Nanobody replacements against a Clostridium Suppressor of fused-like protein

A phenylalanine in a loop between two helical stretches marks the binding site on the target, a Suppressor of fused-like domain-containing protein from Clostridium. Beside it lies a helix that mixes hydrophobic and acidic side chains. The complexes described here are modeled, and every binding outcome is a prediction drawn from them, not a measurement.

Target sequence: MKMNFEEYKRNLKENTCFAPGLDSINEALENLYSDMEPTSYKLFTPSTSLFRGISDLQGFSIYNSTSHKEHNHIISFGFSELYGDEHKFMRERSKFGYELTFRTTSIEEDEIEKILTAINNIYKYNKKSSIYLEENIFIDYRELIDEDSSIAGFIVTKDKELPSLDTIHGKIDFLQLHPIDCCTLSTLKSGKFKLEDIIEVLEEDNPLLICN

Starting nanobody: QVQLVESGGGLVQAGGSLRLSCAASGRTDSINLMGWFRQAPGKEREFVAAITWRSGKAYYADSVKGRFTISRDNAKNTVYLQMNSLKPEDTAVYYCAAPEKGGDFLDFISGRAYWGQGTQVTVSS

This is the structural model for those sequences.
């Protein structure tokens, strides 16, 4: 049961820990991962030295998932409205309307940090542009960042284990990124294949689209 | 580590039918899909059809939908391409393909695959 606007405004004034968007995402993760604590939880602020420069993305949770096969499940925090702002109450979508996820078997810190950096770069681009992500699209990542990267792009799907949330700030979808190289990106840009069909075939043997 | 051997190509009149086969041997336990590409003279190799190994779902290029049917026989590690209502523009070398070890459908459609030697299909008017 959602609180009304009067209760919302009271919490804004009186509760210095008021974070209803954050709480909603964490509840969904607790439902999925029950007795598991995330193996890593990072909150980013403007003063965080690891991600110097201007970054509005708040952070990430990383869980060691055993669904389908053992992997790291990364969930972003900050594409949606995490905290309180009376102008954000009961909107159709919470801020951008999604959080991004990624699933990888990699345990290498450098590979994980590359993924986190890519998600943060997408956030910076979304903030600068009016382009919103949705499921069943692909992203030209090198064009987005205007530089070379080992990741040429991403396919965007719905995270199979995280259903959409109705939060006090609006709807949040969990959109999963799947990395693609330059050959695959070129193939997708050719228009010879329907992306939905490609995703269906991939999910045949890799239902959670876990990246190796 | 995977060998793919095509057979069944040949010369056929327009409107006719032809059935291609591709037998896989070697390290076949990792095969998750198989399919066909073709290459006409002076053209790029193009996707024709694929079938997933476990569920048997079939996927076709728009140019062959309704005329070609891909099927599989898991016991023989073999895929078949039934080509009906053949047209002169179907003339090409047909290649059987499977993704490289650890590859998926993205690798397959991008050309990162094990390839057979090819079999010629010629459709006369």
């Amino acid at each position: 049961m959602k609180m009304n606007f009067e209760e919302y405004k009271r919490n804004l004034k009186e509760n210095t820990c008021f974070a209803p968007g954050l709480d909603s995402i964490n509840e969904a993760l607790e439902n999925l991962y029950s007795d598991m604590e995330p193996t890593s939880y990072k909150l980013f602020t403007p003063s965080t030295s690891l991600f110097r420069g201007i970054s509005d993305l708040q952070g990430f949770s990383i869980y060691n998932s055993t669904s389908h096969k053992e992997h790291n499940h990364i969930i972003s925090f900050g594409f949606s409205e995490l905290y309180g702002d009376e102008h954000k109450f009961m909107r159709e979508r919470s801020k951008f309307g999604y959080e991004l996820t990624f699933r990888t078997t990699s345990i290498e810190e450098d590979e994980i940090e590359k993924i986190l950096t890519a998600i943060n770069n997408i956030y910076k681009y979304n903030k600068k542009s009016s382009i919103y992500l949705e499921e069943n699209i692909f992203i030209d990542y090198r064009e987005l960042i205007d530089e070379d990267s080992s990741i040429a792009g991403f396919i965007v799907t719905k995270d199979k284990e995280l259903p959409s949330l109705d939060t006090i700030h609006g709807k949040i979808d969990f959109l999963q990124l799947h990395p693609i190289d330059c050959c695959t990106l070129s193939t997708l840009k050719s228009g010879k294949f329907k992306l939905e069909d490609i995703i269906e075939v991939l999910e045949e043997d890799n239902p959670l689209l876990i990246c190796n | 580590q995977v060998q793919l051997v095509e057979s069944g190509g040949g010369l056929v009149q327009a409107g006719g039918s032809l059935r291609l086969s591709c037998a896989a041997s070697g390290r076949t336990d990792s095969i998750n899909l198989m399919g066909w590409f073709r290459q006409a003279p002076g053209k790029e190799r193009e996707f024709v059809a694929a079938i997933t190994w476990r569920s048997g779902k079939a996927y076709y290029a728009d140019s062959v939908k309704g005329r070609f049917t891909i099927s599989r026989d898991n016991a023989k590690n073999t895929v078949y391409l039934q080509m009906n209502s053949l047209k002169p523009e179907d003339t090409a070398v047909y290649y059987c393909a499977a993704p490289e070890k650890g590859g998926d459908f993205l690798d397959f459609i991008s050309g990162r695959a094990y390839w057979g030697q090819g079999t010629q299909v010629t459709v006369s008017s």

Residues are numbered sequentially along each chain, not by an antibody scheme. At the start, the binder's CDR2 meets the target helix from D197 to D205, its CDR3 covers the surface around target T184, I198 and L202, and its framework F47 rests on target F193. Each trial alters the parent sequence, meaning the best design so far, and is judged against it.

Trial 1. Q: What does S55L do in the binder's CDR2? A: It is predicted to be advantageous. Serine hydrogen bonds to target E204 through both its backbone and its side chain. Leucine keeps the backbone bond and lies against E204, which suggests that the hydroxyl is dispensable. S55L enters the parent sequence.

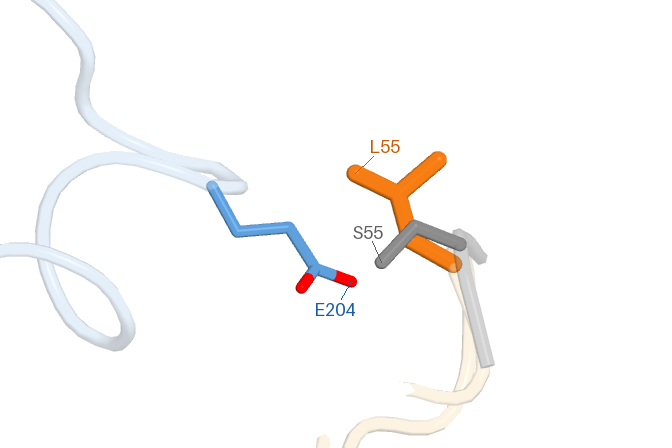
S55L beside target E204, with the old side chain gray, the new one orange and the target blue. In every panel, a dashed line is a polar contact in that particular model; the description keeps to bonds found in a majority of the models.

Trial 2. Q: How does L106K fare in CDR3? A: The replacement is predicted to be severely damaging. Leucine sits among target I155, T184, I198 and L202, whereas lysine lies against D181, C183 and T184. The binder shifts, gaining a salt bridge from its E44 to target K192 but losing the one from its R112 to target D181. A charged side chain probably cannot fill leucine's largely hydrophobic seat, and L106 stays.

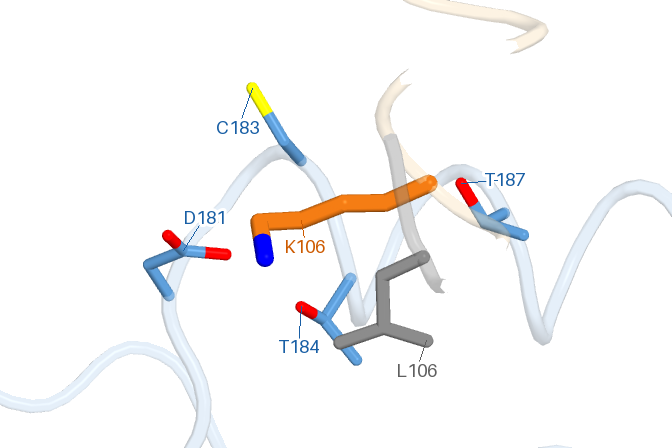
L106K with target D181, C183, T184 and T187, the old binder laid onto the new pose.

Trial 3. Q: What follows from Y59R in CDR2? A: A very damaging effect is predicted. Tyrosine lies against target D197 and V201, while the arginine variant cannot be placed reliably. Although acidic target residues are nearby, a flexible cation seems a poor substitute for the ring. The parent sequence keeps Y59.

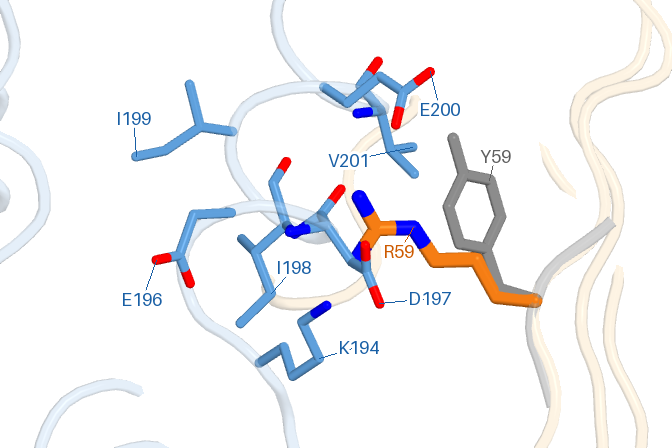
Y59R laid onto the earlier pose, near target K194, D197, E200 and V201.

Trial 4. Q: What happens with I109H in CDR3? A: It is predicted to be highly damaging and is dropped. Isoleucine touches target T187, F193 and I198, but with histidine the model settles on no dependable arrangement. A flat, polar ring is presumably ill suited to this mostly nonpolar spot.

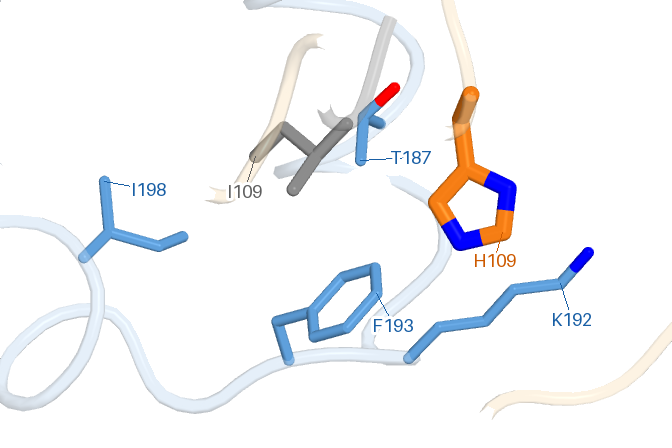
I109H among target T187, K192, F193 and I198.

Trial 5. Q: How does the binder respond to L106Y in CDR3? A: Tyrosine is predicted to be strongly damaging. Leucine's contacts with target I155, T184, I198 and L202 give way to a complex too uncertain to interpret. The larger, rigid ring and its hydroxyl may not fit the space that leucine fills, and leucine is retained.

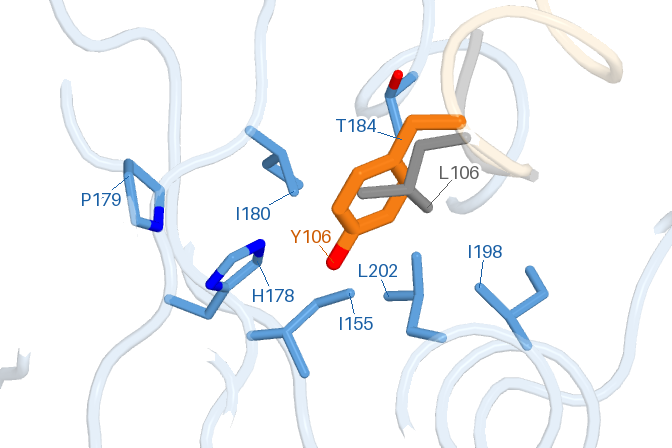
L106Y amid target residues including I155, T184, I198 and L202.

Trial 6. Q: What is the effect of L55G in CDR2? A: This replacement is predicted to be advantageous. Leucine's backbone hydrogen bond and packing with target E204 dwindle to a glancing touch, and binder T52 loses a hydrogen bond to E204. In exchange, binder K57 settles against E204, while binder Y59 reaches target F193 and hydrogen bonds to the backbone of K194. Glycine's flexibility may let these neighbors seat better. The parent sequence now carries G55.

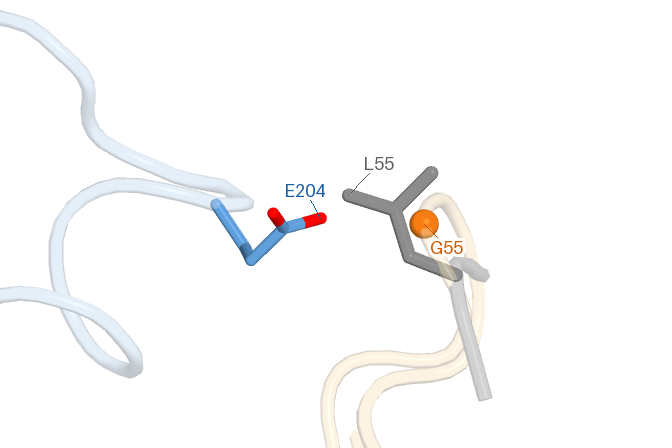
L55G next to target E204.

Trial 7. Q: What does G55Y do at the same position? A: It is predicted to be damaging. Where glycine only grazes target E204, tyrosine restores the packing and backbone hydrogen bond, and binder T52 bonds to E204 again. These added contacts do not explain the decline, though losing glycine's backbone freedom might. G55 remains.

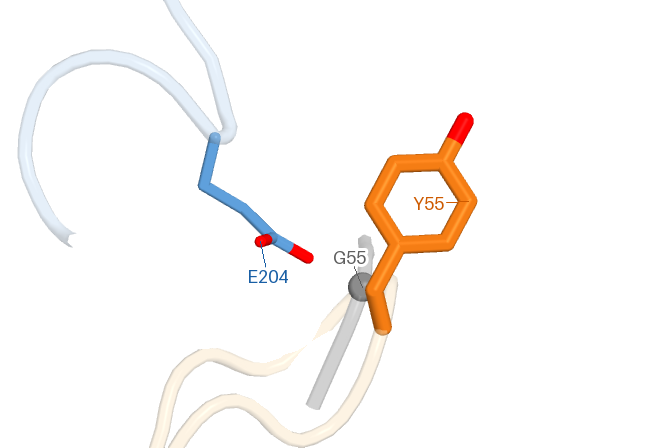
G55Y alongside target E204.

Trial 8. Q: How does F105L turn out in CDR3? A: The prediction is that it is severely damaging. Phenylalanine spans target I198, V201 and L202, but leucine reaches only the first two. Binder Y59 also loses target V201, and binder L106 loses target I155. The broad ring appears both to cover the helix and to support neighboring contacts, and it is kept.

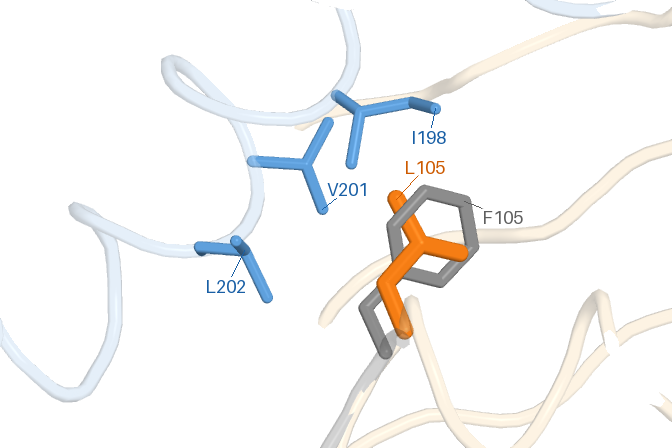
F105L against target I198, V201 and L202.

Trial 9. Q: What comes of D104Y in CDR3? A: It is predicted to be very damaging and is set aside. Aspartate leans on target L202, and the tyrosine variant has no trustworthy placement. Aspartate's small size or polarity may help shape the loop that presents binder F105 and L106.

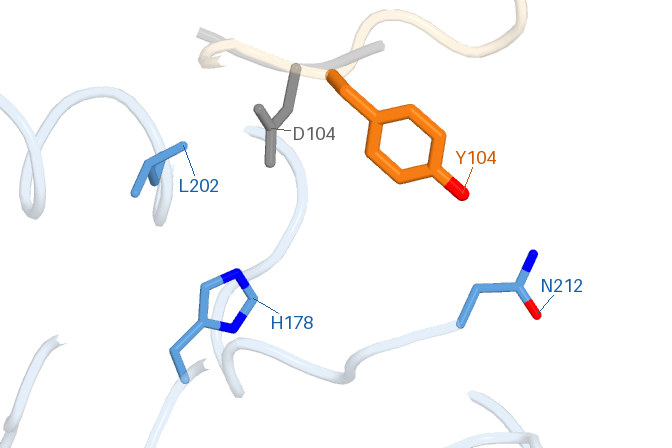
D104Y laid onto the earlier pose, with target H178, L202 and N212.

Trial 10. Q: And D104L, at the same position? A: Leucine is also predicted to be highly damaging. A hydrophobic side chain might seem a better partner than aspartate for target L202, yet no reliable complex emerges. That contact does not explain the preference, although a loop-shaping role for aspartate would fit both replacements. D104 stays.

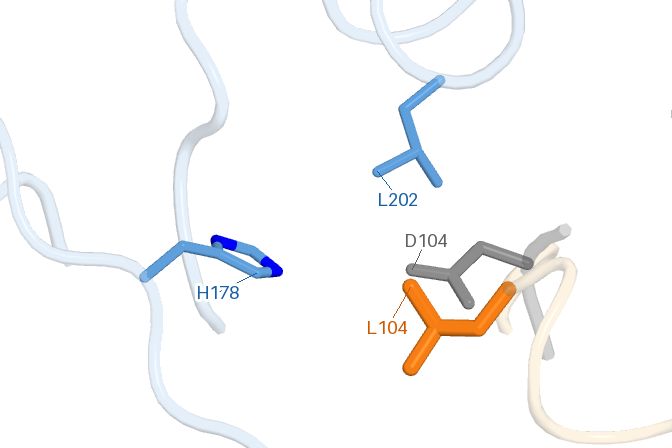
D104L laid onto the earlier pose, with target H178 and L202.

Trial 11. Q: What does T52H bring to CDR2? A: A strongly damaging outcome is predicted. Threonine rests against target E204. Histidine keeps that contact, adds target V201 and hydrogen bonds to D205, but binder Y59 loses its hold on target F193 and the K194 backbone. The bulkier residue may gain local contacts at the expense of more useful ones, and T52 is retained.

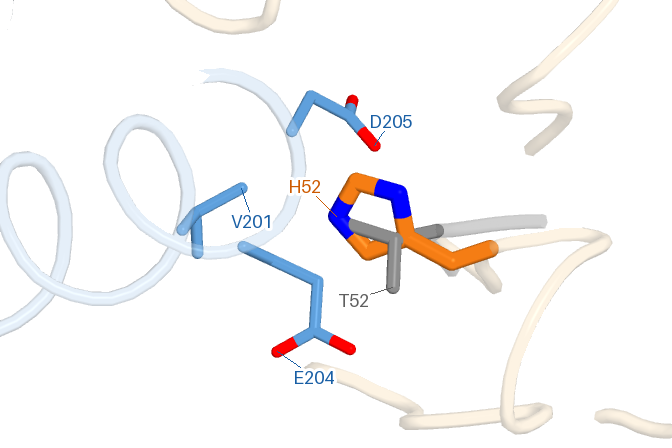
T52H near target V201, E204 and D205.

Trial 12. Q: How does R54Y fare in CDR2? A: It is predicted to be severely damaging and is not adopted. Arginine donates a hydrogen bond to the backbone of target E204, while tyrosine merely brushes D205. The likely costs are that bond and a positive charge beside the acidic end of the helix.

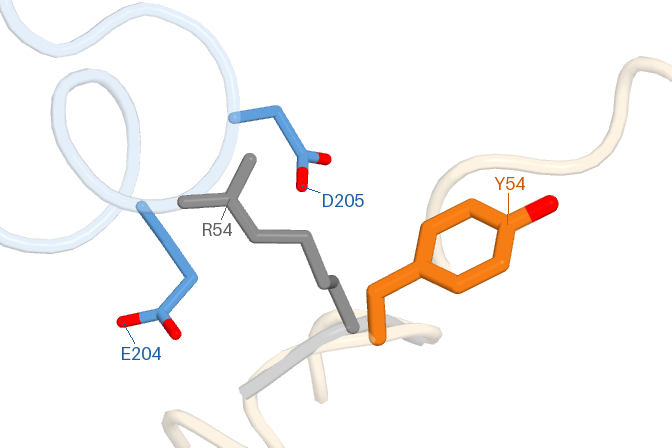
R54Y beside target E204 and D205.

Trial 13. Q: What results from K57H in CDR2? A: Histidine is predicted to be very damaging here. Lysine forms a salt bridge with target E200 and lies along E204, whereas histidine touches only V201. Being shorter and mostly uncharged, it probably cannot serve these glutamates as lysine does. The parent sequence keeps K57.

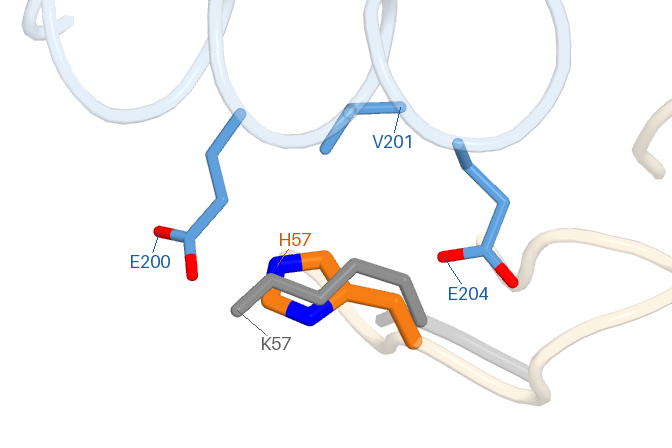
K57H with target E200, V201 and E204.

Trial 14. Q: What about R54S in CDR2? A: The replacement is predicted to be strongly damaging. Arginine's hydrogen bond to the backbone of target E204 disappears, serine finds no lasting contact, and the binder shifts. Taken with R54Y, this suggests that a hydroxyl on either a small or a large side chain cannot stand in for arginine's reach and charge. R54 remains.

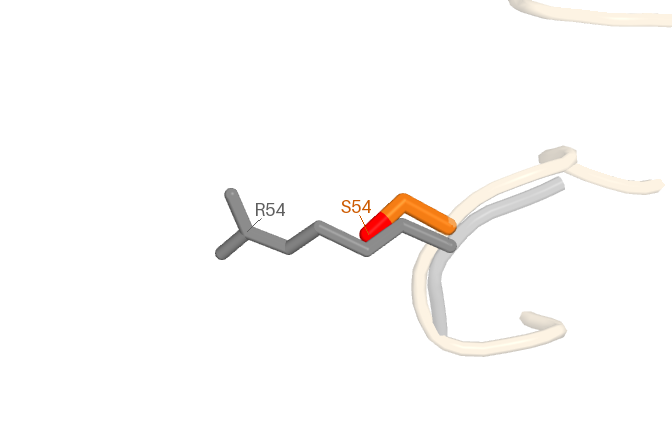
R54S with the old binder laid onto the new pose and no target residue near enough to draw.

Trial 15. Q: What does L106A do in CDR3? A: It is predicted to be damaging, though less so than lysine or tyrosine were in their trials. Alanine touches target T184 and T187, giving up leucine's I155, I198 and L202. The binder moves and picks up contacts, including hydrogen bonds from its T52 to target E204 and its Y59 to target E200. However, binder Y59 leaves target F193 and K194, and binder K57 leaves target E204. Alanine seems suitably nonpolar but too small, and L106 is kept.

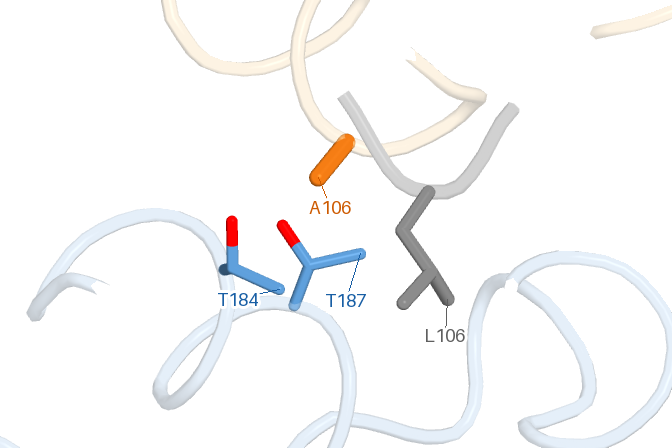
L106A with target T184 and T187, the old binder laid onto the new pose.

Trial 16. Q: How does Y59D turn out in CDR2? A: Aspartate is predicted to be highly damaging and is discarded. In the parent sequence, tyrosine contacts target F193, D197 and V201 and hydrogen bonds to the K194 backbone. The variant yields no credible placement. As with arginine, loss of the ring is the likely cause, perhaps compounded here by repulsion from target D197.

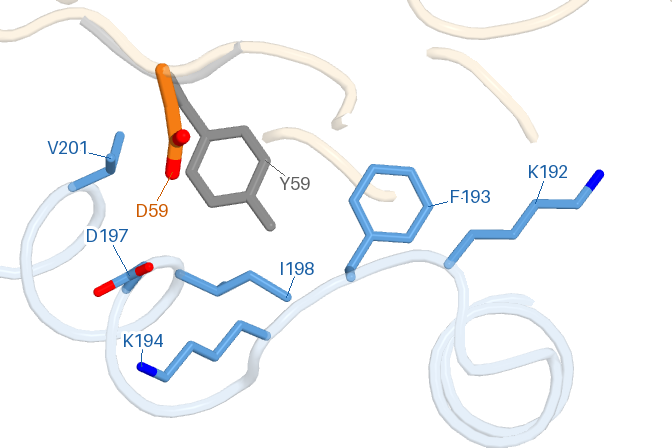
Y59D laid onto the earlier pose, near target F193, K194, D197 and V201.

The best design overall differs from the start only by S55G, reached by way of leucine. It is predicted to be greatly advantageous relative to the starting nanobody, with moderate confidence in its modeled interface.

Final nanobody: QVQLVESGGGLVQAGGSLRLSCAASGRTDSINLMGWFRQAPGKEREFVAAITWRGGKAYYADSVKGRFTISRDNAKNTVYLQMNSLKPEDTAVYYCAAPEKGGDFLDFISGRAYWGQGTQVTVSS

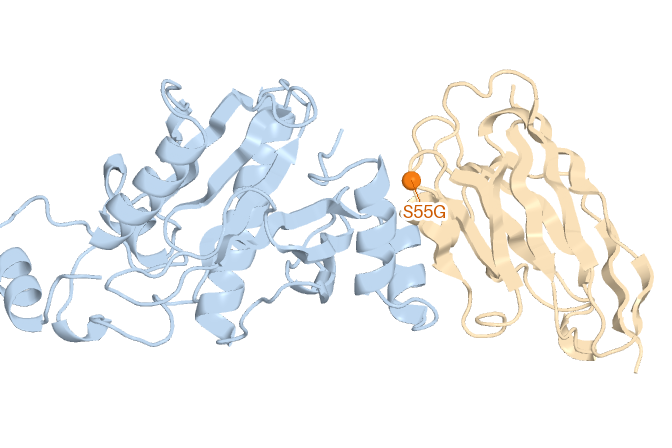
The whole final complex, with the target pale blue, the binder pale orange and the S55G replacement marked by orange spheres.

What does this target want from a binder? The predictions favor a closely fitted hydrophobic center in CDR3: aromatic F105 across target I198, V201 and L202, medium-sized aliphatic L106 reaching target I155, and nonpolar I109 against target F193. Beside them, aspartate is preferred to tyrosine or leucine at binder position 104. Binder F47, S110 and R112 also touch the target, the last through a salt bridge to D181, but their importance is untested.

In CDR2, the predictions favor tyrosine at 59, linking the target's F193 loop to its helix, and the long, positive side chains of R54 and K57 facing the acidic stretch around target E200 and E204. Compact threonine is preferred at binder position 52, and glycine at 55. The things to avoid are added charge, polarity or a change of size in the hydrophobic center, loss of the CDR2 tyrosine or positive charges, and bulky rings at 52 or 55, even when they add contacts of their own.